# Antibody substitutions against ribosomal protein bL21

An arginine projects from a strand of the target, bacterial large ribosomal subunit protein bL21, within reach of both chains of an antibody Fv. Around it lie hydrophobic side chains, charged strand residues and a proline-containing loop.

Target sequence: MYAVVETGGKQYRVQEGDSLVVERLDAPADGEVALERVLLVADGETCKVGTPVVDGARVVARVEKHLRGPKVTVFTYKAKKNQHRKLGHRQELTRLRIEKIEG

Starting Fv: VH: QVQLQQSGPRLVRPSQTLSLTCAISGDSVTNRLSAWSWIRQSPSRGLEWLGRTWFSARRLDDYAVSVKSRITVNPDTSRNQFTLQLNSVTPEDTALYYCARGYSEDEEDIFPIDYWGQGTLVTVSS VL: QSALTQPASVSGSPGQSITISCTGTSSDVGLLFYLSWYQQHPDKAPKVLLYEVDERASGVSSRFSGSKSGNTASLTISGLQAEDQADYHCSSDKLGLIIVFGGGTKLTVL

In silico complex, binder last:
Amino acid sequence: MYAVVETGGKQYRVQEGDSLVVERLDAPADGEVALERVLLVADGETCKVGTPVVDGARVVARVEKHLRGPKVTVFTYKAKKNQHRKLGHRQELTRLRIEKIEG
Amino acid sequence: QVQLQQSGPRLVRPSQTLSLTCAISGDSVTNRLSAWSWIRQSPSRGLEWLGRTWFSARRLDDYAVSVKSRITVNPDTSRNQFTLQLNSVTPEDTALYYCARGYSEDEEDIFPIDYWGQGTLVTVSS
Amino acid sequence: QSALTQPASVSGSPGQSITISCTGTSSDVGLLFYLSWYQQHPDKAPKVLLYEVDERASGVSSRFSGSKSGNTASLTISGLQAEDQADYHCSSDKLGLIIVFGGGTKLTVL
């Protein structure tokens, strides 16, 4: 059984027991969250496809920790000016453990 | 100096559980800058990371998709060691198994491996 | 199939420089950020050479250097010596979740 969930504008294929890193969620460490934008649920012989979401489906996860991603270069490049600036930036992220797929 | 000493059986029958132990000296299994991995090597697959256990505010585990339904990596804080359990083995699990330490200098949760155990060749055969 | 692709073998003569490539797939965007290189002699455990693409591990000769361009990381060995004959592996760590190894490259010193 797996689901495809959408959070932070990105899609993830998940199964129960998976760990997953997503855009920072507003929840405490060790807290439970529900990912309610479920685009697909596949359970062996059945597949529920959302239009755009699967009604009544959700994925229950636990926040394992909050972290920052790798330092990335942020360019302020404009084609007409041929100008750029290198800036250090780290994306705020949340590590989740997928506990249950409901729906 | 960190040293990793492996022990465990070299022959396991199909369908049984493969269990290996890695004793740690020069570091603690609960060191929050360290992660404790099992890696195997075979001619057909090369090096294959299997999984790890490590501590942040609490114990965390990461497992390779290929084995996540069958693997457990357990720390043993009282003996300063960690173990591999791989259930329901087949001959395809025959490999040279290594334990390894990853170490994070910057607390970025990235643990490049800097110490390896001596390796244990495990054969899965009737 | 590994998400990191290496040539199966490379060769060089003593004193030459050689380069071993490690190429990621498009599904591993950003994966090469935390790329490491390991040297493995026959019947020995691997030994770390470089981490984070180009940072040499303690005690590693400056003859070993690393670089990245696009989706390919490279290990360069200058002043090739007989003892450099070994297998070389790249690996990457995806934000503390999984570690992936390349298929390995056998270096022969002629």

Nothing here is measured: both the structures and the outcomes are computed predictions. HC and LC mark the binder's heavy and light chains, and numbering runs sequentially along each chain, not by an antibody scheme.

At the start, that arginine, target Arg95, forms a salt bridge with HC Asp62 and also meets LC Gly96 and Leu97. Each mutant is built on and compared with the baseline, the best design so far.

## 1. HC S56R and E108I

Which is predicted to bind more strongly, the baseline or the mutant with HC S56R and E108I?

Result: The baseline. HC Ser56 hydrogen-bonds to target Lys65, and HC Glu108 forms a salt bridge with target Arg90. The mutant brings a positive charge toward the lysine and removes the acid, but it cannot be placed reliably, and neither substitution can be blamed alone.

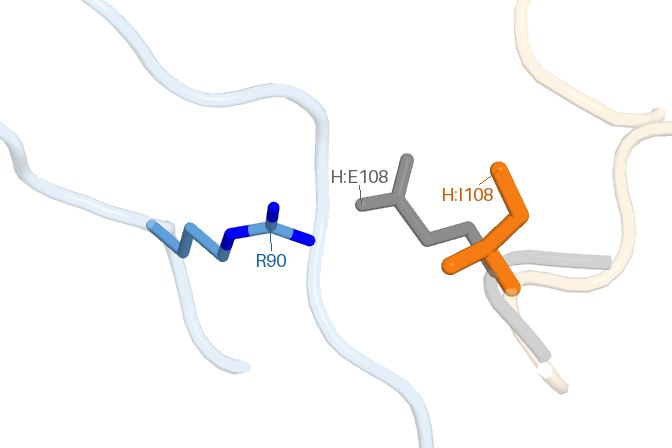
HC E108I is overlaid on the baseline pose near target Arg90, with the old side chain gray, the new one orange and the target blue. Only one of the repeated predictions is pictured each time, with dashes for its possible hydrogen bonds; the text counts only contacts that most of the models share.

## 2. HC D61S and LC L97N

Is predicted binding lower or higher after HC D61S and LC L97N?

Result: Much lower. HC Asp61 only grazes target Arg95, whereas LC Leu97 rests against target Ser19, Leu20, Val21 and Arg95. Polar asparagine may suit that partly hydrophobic patch poorly, though the two changes are not separated and the mutant's position is uncertain.

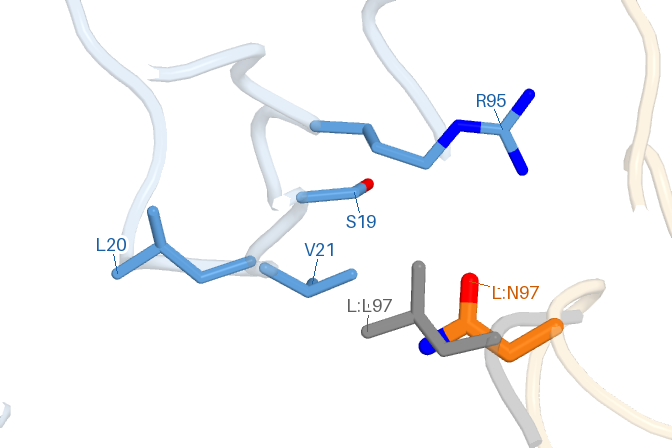
LC L97N is shown with target Ser19, Leu20, Val21 and Arg95.

## 3. HC W54Y

Does HC W54Y weaken or strengthen the modelled association?

Result: It does neither. HC Trp54 in CDR-H2 lightly touches target Lys65 and Arg95. Tyrosine hydrogen-bonds to that arginine, and HC Ala57 reaches target Ala29. Losses elsewhere may offset this, including the HC Ser56 hydrogen bond to target Lys65 and the HC Lys68 salt bridge to target Asp18.

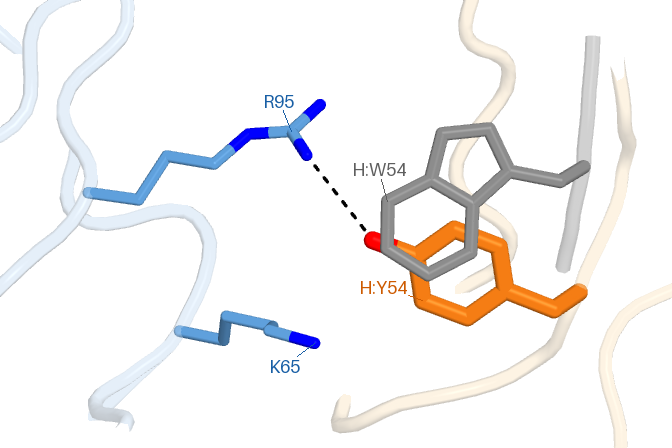
HC W54Y is shown with target Lys65 and Arg95.

## 4. LC F33D

Would dropping LC F33D from the panel mean missing a better binder?

Result: No, predicted binding declines. LC Phe33 in CDR-L1 lies against target Pro70, and the mutant has no dependable placement. An aromatic ring pairs well with proline's nonpolar ring, which a small, charged aspartate probably cannot cover.

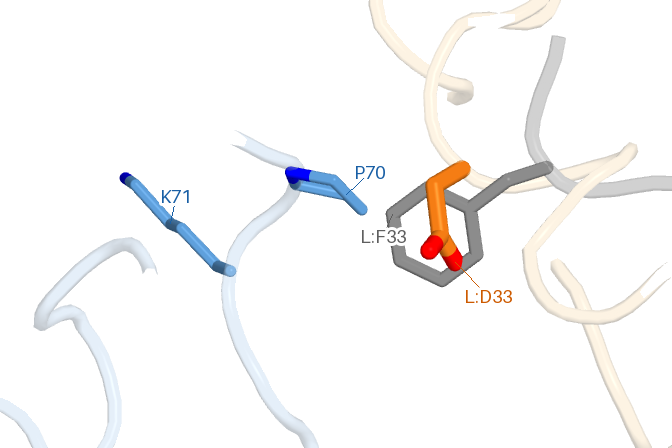
LC F33D is shown with target Pro70 and Lys71.

## 5. HC R58N

Compared with the baseline, does HC R58N improve binding?

Result: No, computed binding is on a par. HC Arg58 forms a salt bridge with target Asp30 but also sits near positively charged target Arg62. Asparagine keeps no lasting contact, so an attraction and a repulsion may be leaving together.

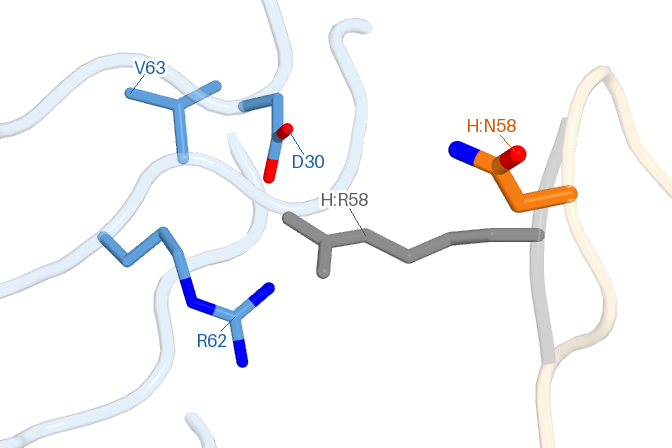
HC R58N is shown with target Asp30, Arg62 and Val63.

## 6. LC L97E

Is LC L97E a mutant you would regret ordering?

Result: Probably; predicted binding gets far worse. LC Leu97 in CDR-L3 covers target Ser19, Leu20, Val21 and Arg95, and with glutamate no clear binding geometry emerges. Despite the nearby arginine, burying a charge against the nonpolar part of this patch is likely costly.

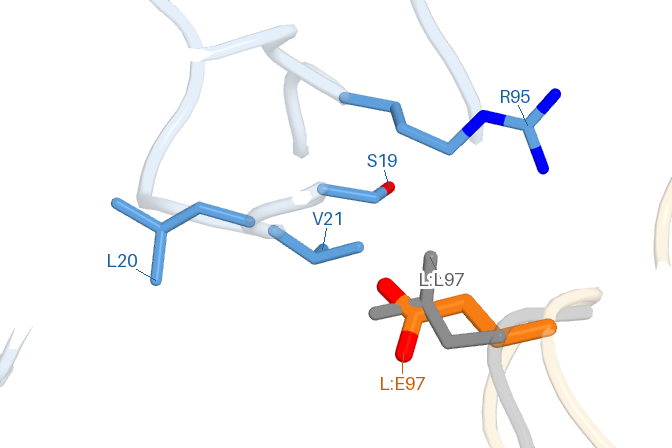
LC L97E is shown with target Ser19, Leu20, Val21 and Arg95.

## 7. HC R58H

Rank HC R58H against the baseline: which is expected to bind more strongly?

Result: Neither; they look equivalent. Histidine only brushes target Asp30 and Glu64, giving up both the salt bridge to the aspartate and the like charge near target Arg62. As with asparagine, the trade seems even in this baseline.

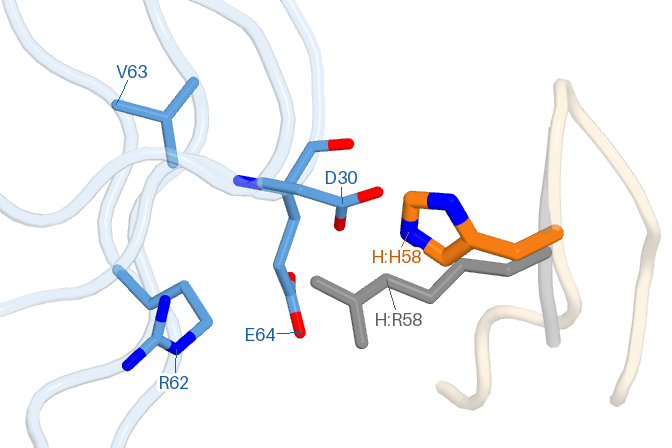
HC R58H is shown with target Asp30, Arg62, Val63 and Glu64.

## 8. LC L95I

Is computed binding lower or higher after LC L95I?

Result: Essentially the same. Leucine and isoleucine both rest on target Val21 from this CDR-L3 position. Moving the branch point preserves size and hydrophobicity, which probably explains the tie.

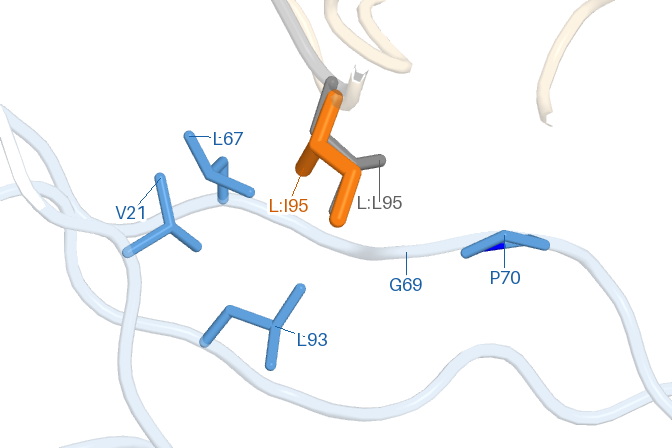
LC L95I is shown with target Val21, Leu67, Gly69, Pro70 and Leu93.

## 9. HC L60K

Does HC L60K weaken or strengthen the predicted association?

Result: It weakens it greatly. HC Leu60 in CDR-H2 lies against target Glu64. Lysine might seem a natural partner for that acid, yet the mutant cannot be positioned with confidence. The site probably needs a branched, nonpolar side chain against the glutamate's carbon stem.

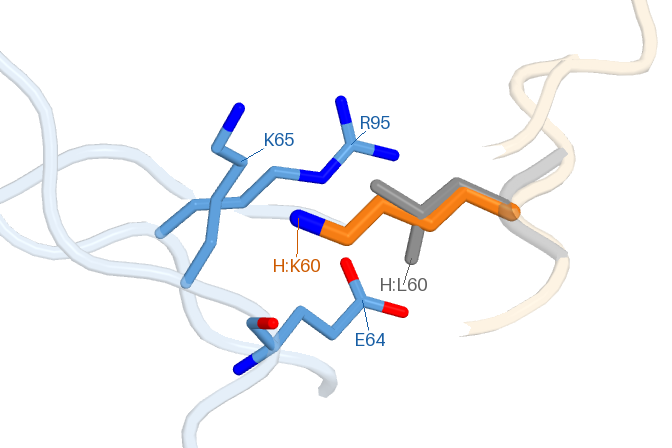
HC L60K is overlaid on the baseline pose near target Glu64, Lys65 and Arg95.

## 10. LC L97W

Would leaving out LC L97W mean missing a better binder?

Result: No, it is predicted to bind about the same. Like leucine, tryptophan covers target Ser19, Leu20, Val21 and Arg95, while LC Tyr34 gains contact with target Gly69. Set beside the asparagine and glutamate mutants, this suggests that hydrophobic character matters more here than exact size.

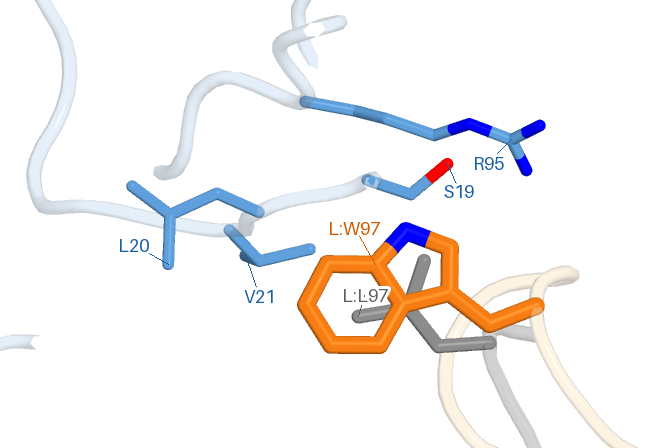
LC L97W is shown with target Ser19, Leu20, Val21 and Arg95.

## 11. HC W54Y and L60K

Do HC W54Y and L60K together improve on the baseline?

Result: No, modelled binding declines sharply. In the baseline, HC Trp54 skims target Lys65 and Arg95, and HC Leu60 meets target Glu64; the mutant's contacts are unresolved. Since W54Y alone is neutral and L60K alone is very damaging, the lysine is the likely cause. The starting design remains the baseline.

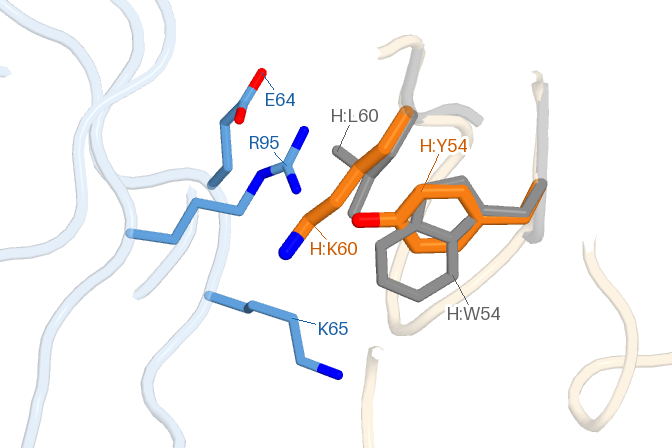
HC W54Y and L60K are overlaid on the baseline pose near target Glu64, Lys65 and Arg95.

## 12. HC E108R

Would you regret ordering HC E108R?

Result: No, it improves predicted binding and is carried forward. HC Glu108 in CDR-H3 forms a salt bridge with target Arg90, whereas arginine lies against that residue despite their like charges. LC Tyr34 gains contact with target Gly69, while the HC Ser56 hydrogen bond to target Lys65 and the HC Lys68 bridge to target Asp18 disappear. Arginines can stack their flat guanidinium groups, which may help, but the contacts do not fully explain the gain.

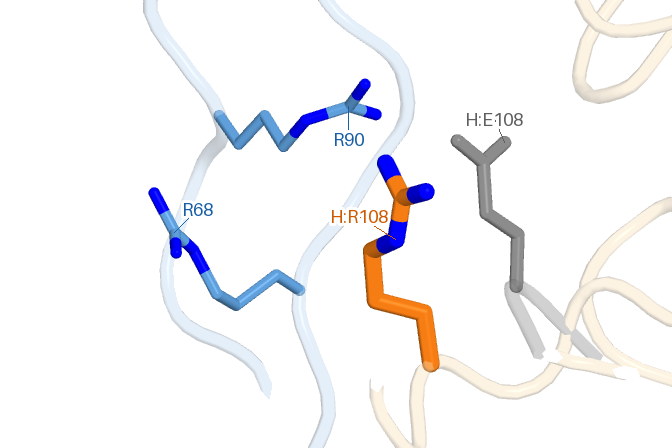
HC E108R is shown with target Arg68 and Arg90.

## 13. LC L95Y

Which is predicted to bind more strongly, LC L95Y or the baseline?

Result: The mutant appears stronger and becomes the baseline. Before the substitution, LC Leu95 touches target Val21 and Leu67 and makes a backbone hydrogen bond to target Arg95. Tyrosine keeps these and extends to target Gly69, Pro70 and Leu93. Its ring probably covers a nonpolar surface that leucine and isoleucine are too short to span.

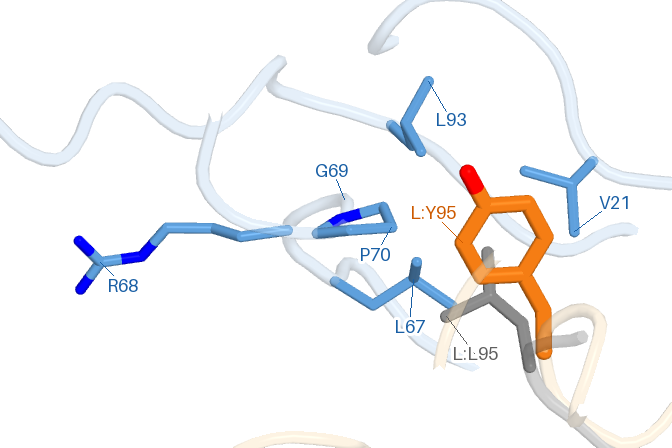
LC L95Y is shown with target Val21, Leu67, Arg68, Gly69, Pro70 and Leu93.

## 14. HC R58H

On the current baseline, is predicted binding lower or higher after HC R58H?

Result: Lower. Histidine rests against target Asp30 but loses arginine's salt bridge to it, and relief from the like charge of target Arg62 apparently does not compensate. The same substitution is neutral in mutant 7, so its effect depends on the background, for reasons the contacts leave unclear.

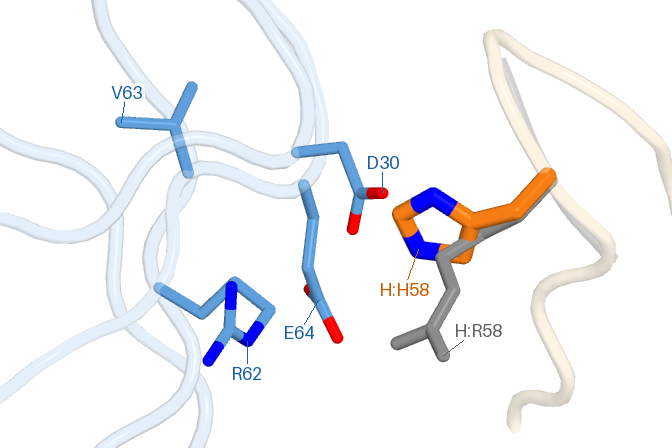
HC R58H is shown with target Asp30, Arg62, Val63 and Glu64.

## 15. LC Y34S

Does LC Y34S weaken or strengthen the computed association?

Result: It weakens it greatly. LC Tyr34 in CDR-L1 hydrogen-bonds to the backbone of target Arg68 and lies over target Gly69 and Pro70. Serine, although it has a hydroxyl, holds no stable contact and is presumably too short. LC Phe33 picks up contact with target Pro70 without making up the loss.

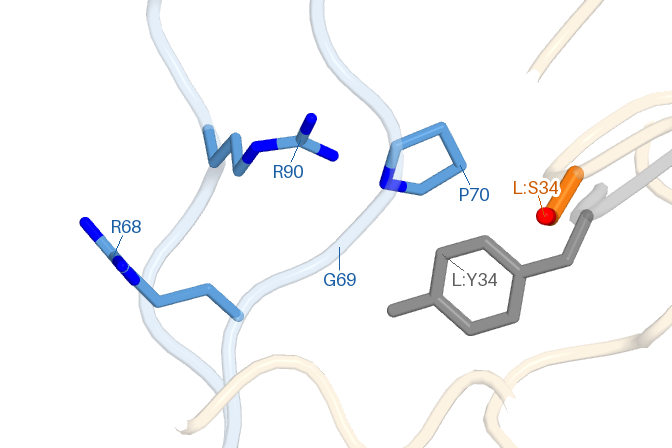
LC Y34S is shown with target Arg68, Gly69, Pro70 and Arg90.

## 16. HC S56N

Would dropping HC S56N mean missing a better binder?

Result: No, expected binding is about the same. HC Ser56 now only grazes target Glu64 and Lys65. Asparagine hydrogen-bonds to the glutamate's backbone and leans on the lysine, and HC Arg58 settles against target Asp30. However, HC Asp109 loses its packing against target Lys65, perhaps cancelling these gains.

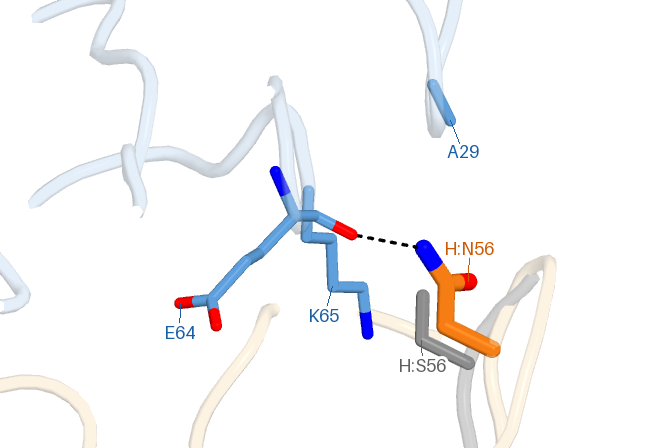
HC S56N is shown with target Ala29, Glu64 and Lys65.

## 17. HC R52G and D61Q

Compared with the baseline, do HC R52G and D61Q improve binding?

Result: No, predicted binding falls steeply. HC Arg52 holds a like charge near target Arg95, and HC Asp61 lightly touches target Arg95 and Arg97. Removing the repulsion looks helpful, yet the mutant yields no trustworthy complex. Glycine may loosen CDR-H2, or the lost acid may matter beside the target's arginines; the pair does not distinguish these.

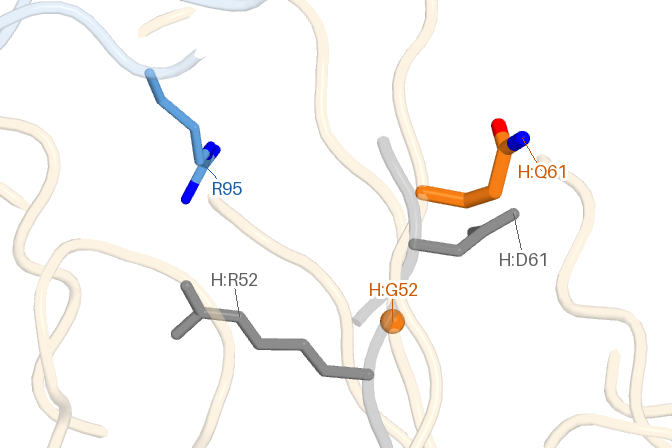
HC R52G and D61Q are shown with target Arg95.

## 18. HC L60I and I110P

Would you regret ordering the mutant with HC L60I and I110P?

Result: No, predicted binding improves, and both substitutions are kept. HC Ile60 preserves leucine's contact with target Glu64, and neither residue at HC position 110 steadily touches the target. Elsewhere, HC Ala57 meets target Asp30, HC Glu107 makes a backbone hydrogen bond to target Lys65, and HC Arg108 leaves target Arg90 and reaches target Leu67. HC Asp109 loses its salt bridge and packing with target Lys65. Proline may reshape CDR-H3, but neither substitution can be credited alone.

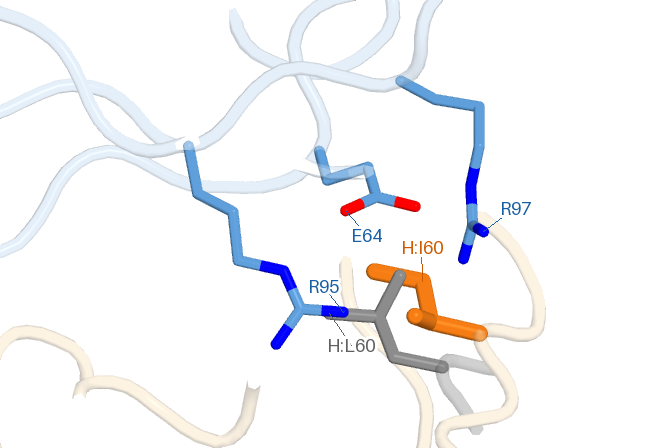
HC L60I is shown with target Glu64, Arg95 and Arg97.

## What this target wants from a binder

The best design overall is mutant 18, which carries HC L60I, E108R and I110P with LC L95Y. It is predicted to bind far better than the start, and its interface is modelled with confidence.

Final Fv: VH: QVQLQQSGPRLVRPSQTLSLTCAISGDSVTNRLSAWSWIRQSPSRGLEWLGRTWFSARRIDDYAVSVKSRITVNPDTSRNQFTLQLNSVTPEDTALYYCARGYSEDERDPFPIDYWGQGTLVTVSS VL: QSALTQPASVSGSPGQSITISCTGTSSDVGLLFYLSWYQQHPDKAPKVLLYEVDERASGVSSRFSGSKSGNTASLTISGLQAEDQADYHCSSDKYGLIIVFGGGTKLTVL

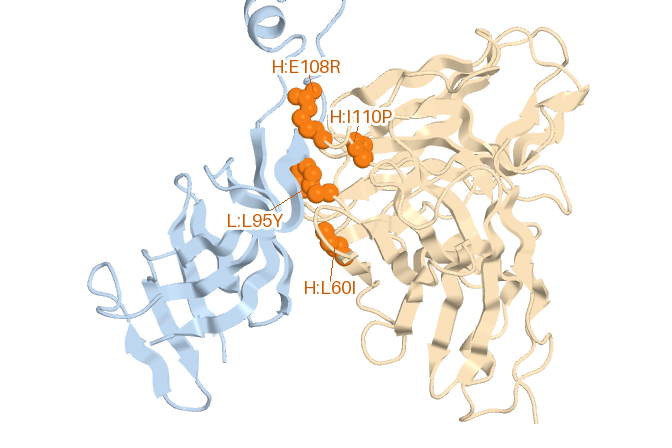
The whole final complex shows the target in pale blue and the binder in pale orange, with side chains that differ from the start as orange spheres.

Although the site is rich in positive charge, the predictions favor hydrophobic and aromatic coverage. They favor tyrosine at LC 95 over target Val21, Leu67 and Leu93, and tyrosine at LC 34 along the target's Arg68 to Pro70 stretch. LC 97 suits leucine or tryptophan beside target Ser19 and Arg95, and HC 60 suits leucine or isoleucine against target Glu64.

In CDR-H3, they prefer arginine to glutamate at HC 108, while HC Pro110 is supported only together with HC Ile60. In the final model, HC Arg108 lies along target Leu67 and Arg68, and HC Asp109 forms a salt bridge with the latter. HC Arg58 is worth keeping opposite target Asp30. Further bridges, untested by substitution, join HC Asp62 to target Arg95, LC Glu52 to target Arg90 and LC Glu55 to target Lys71.

The predictions disfavor acids at LC 33 or LC 97, lysine at HC 60, serine at LC 34 and the HC R52G and D61Q pair. Above all, they argue against giving up a nonpolar contact merely to match a nearby charge.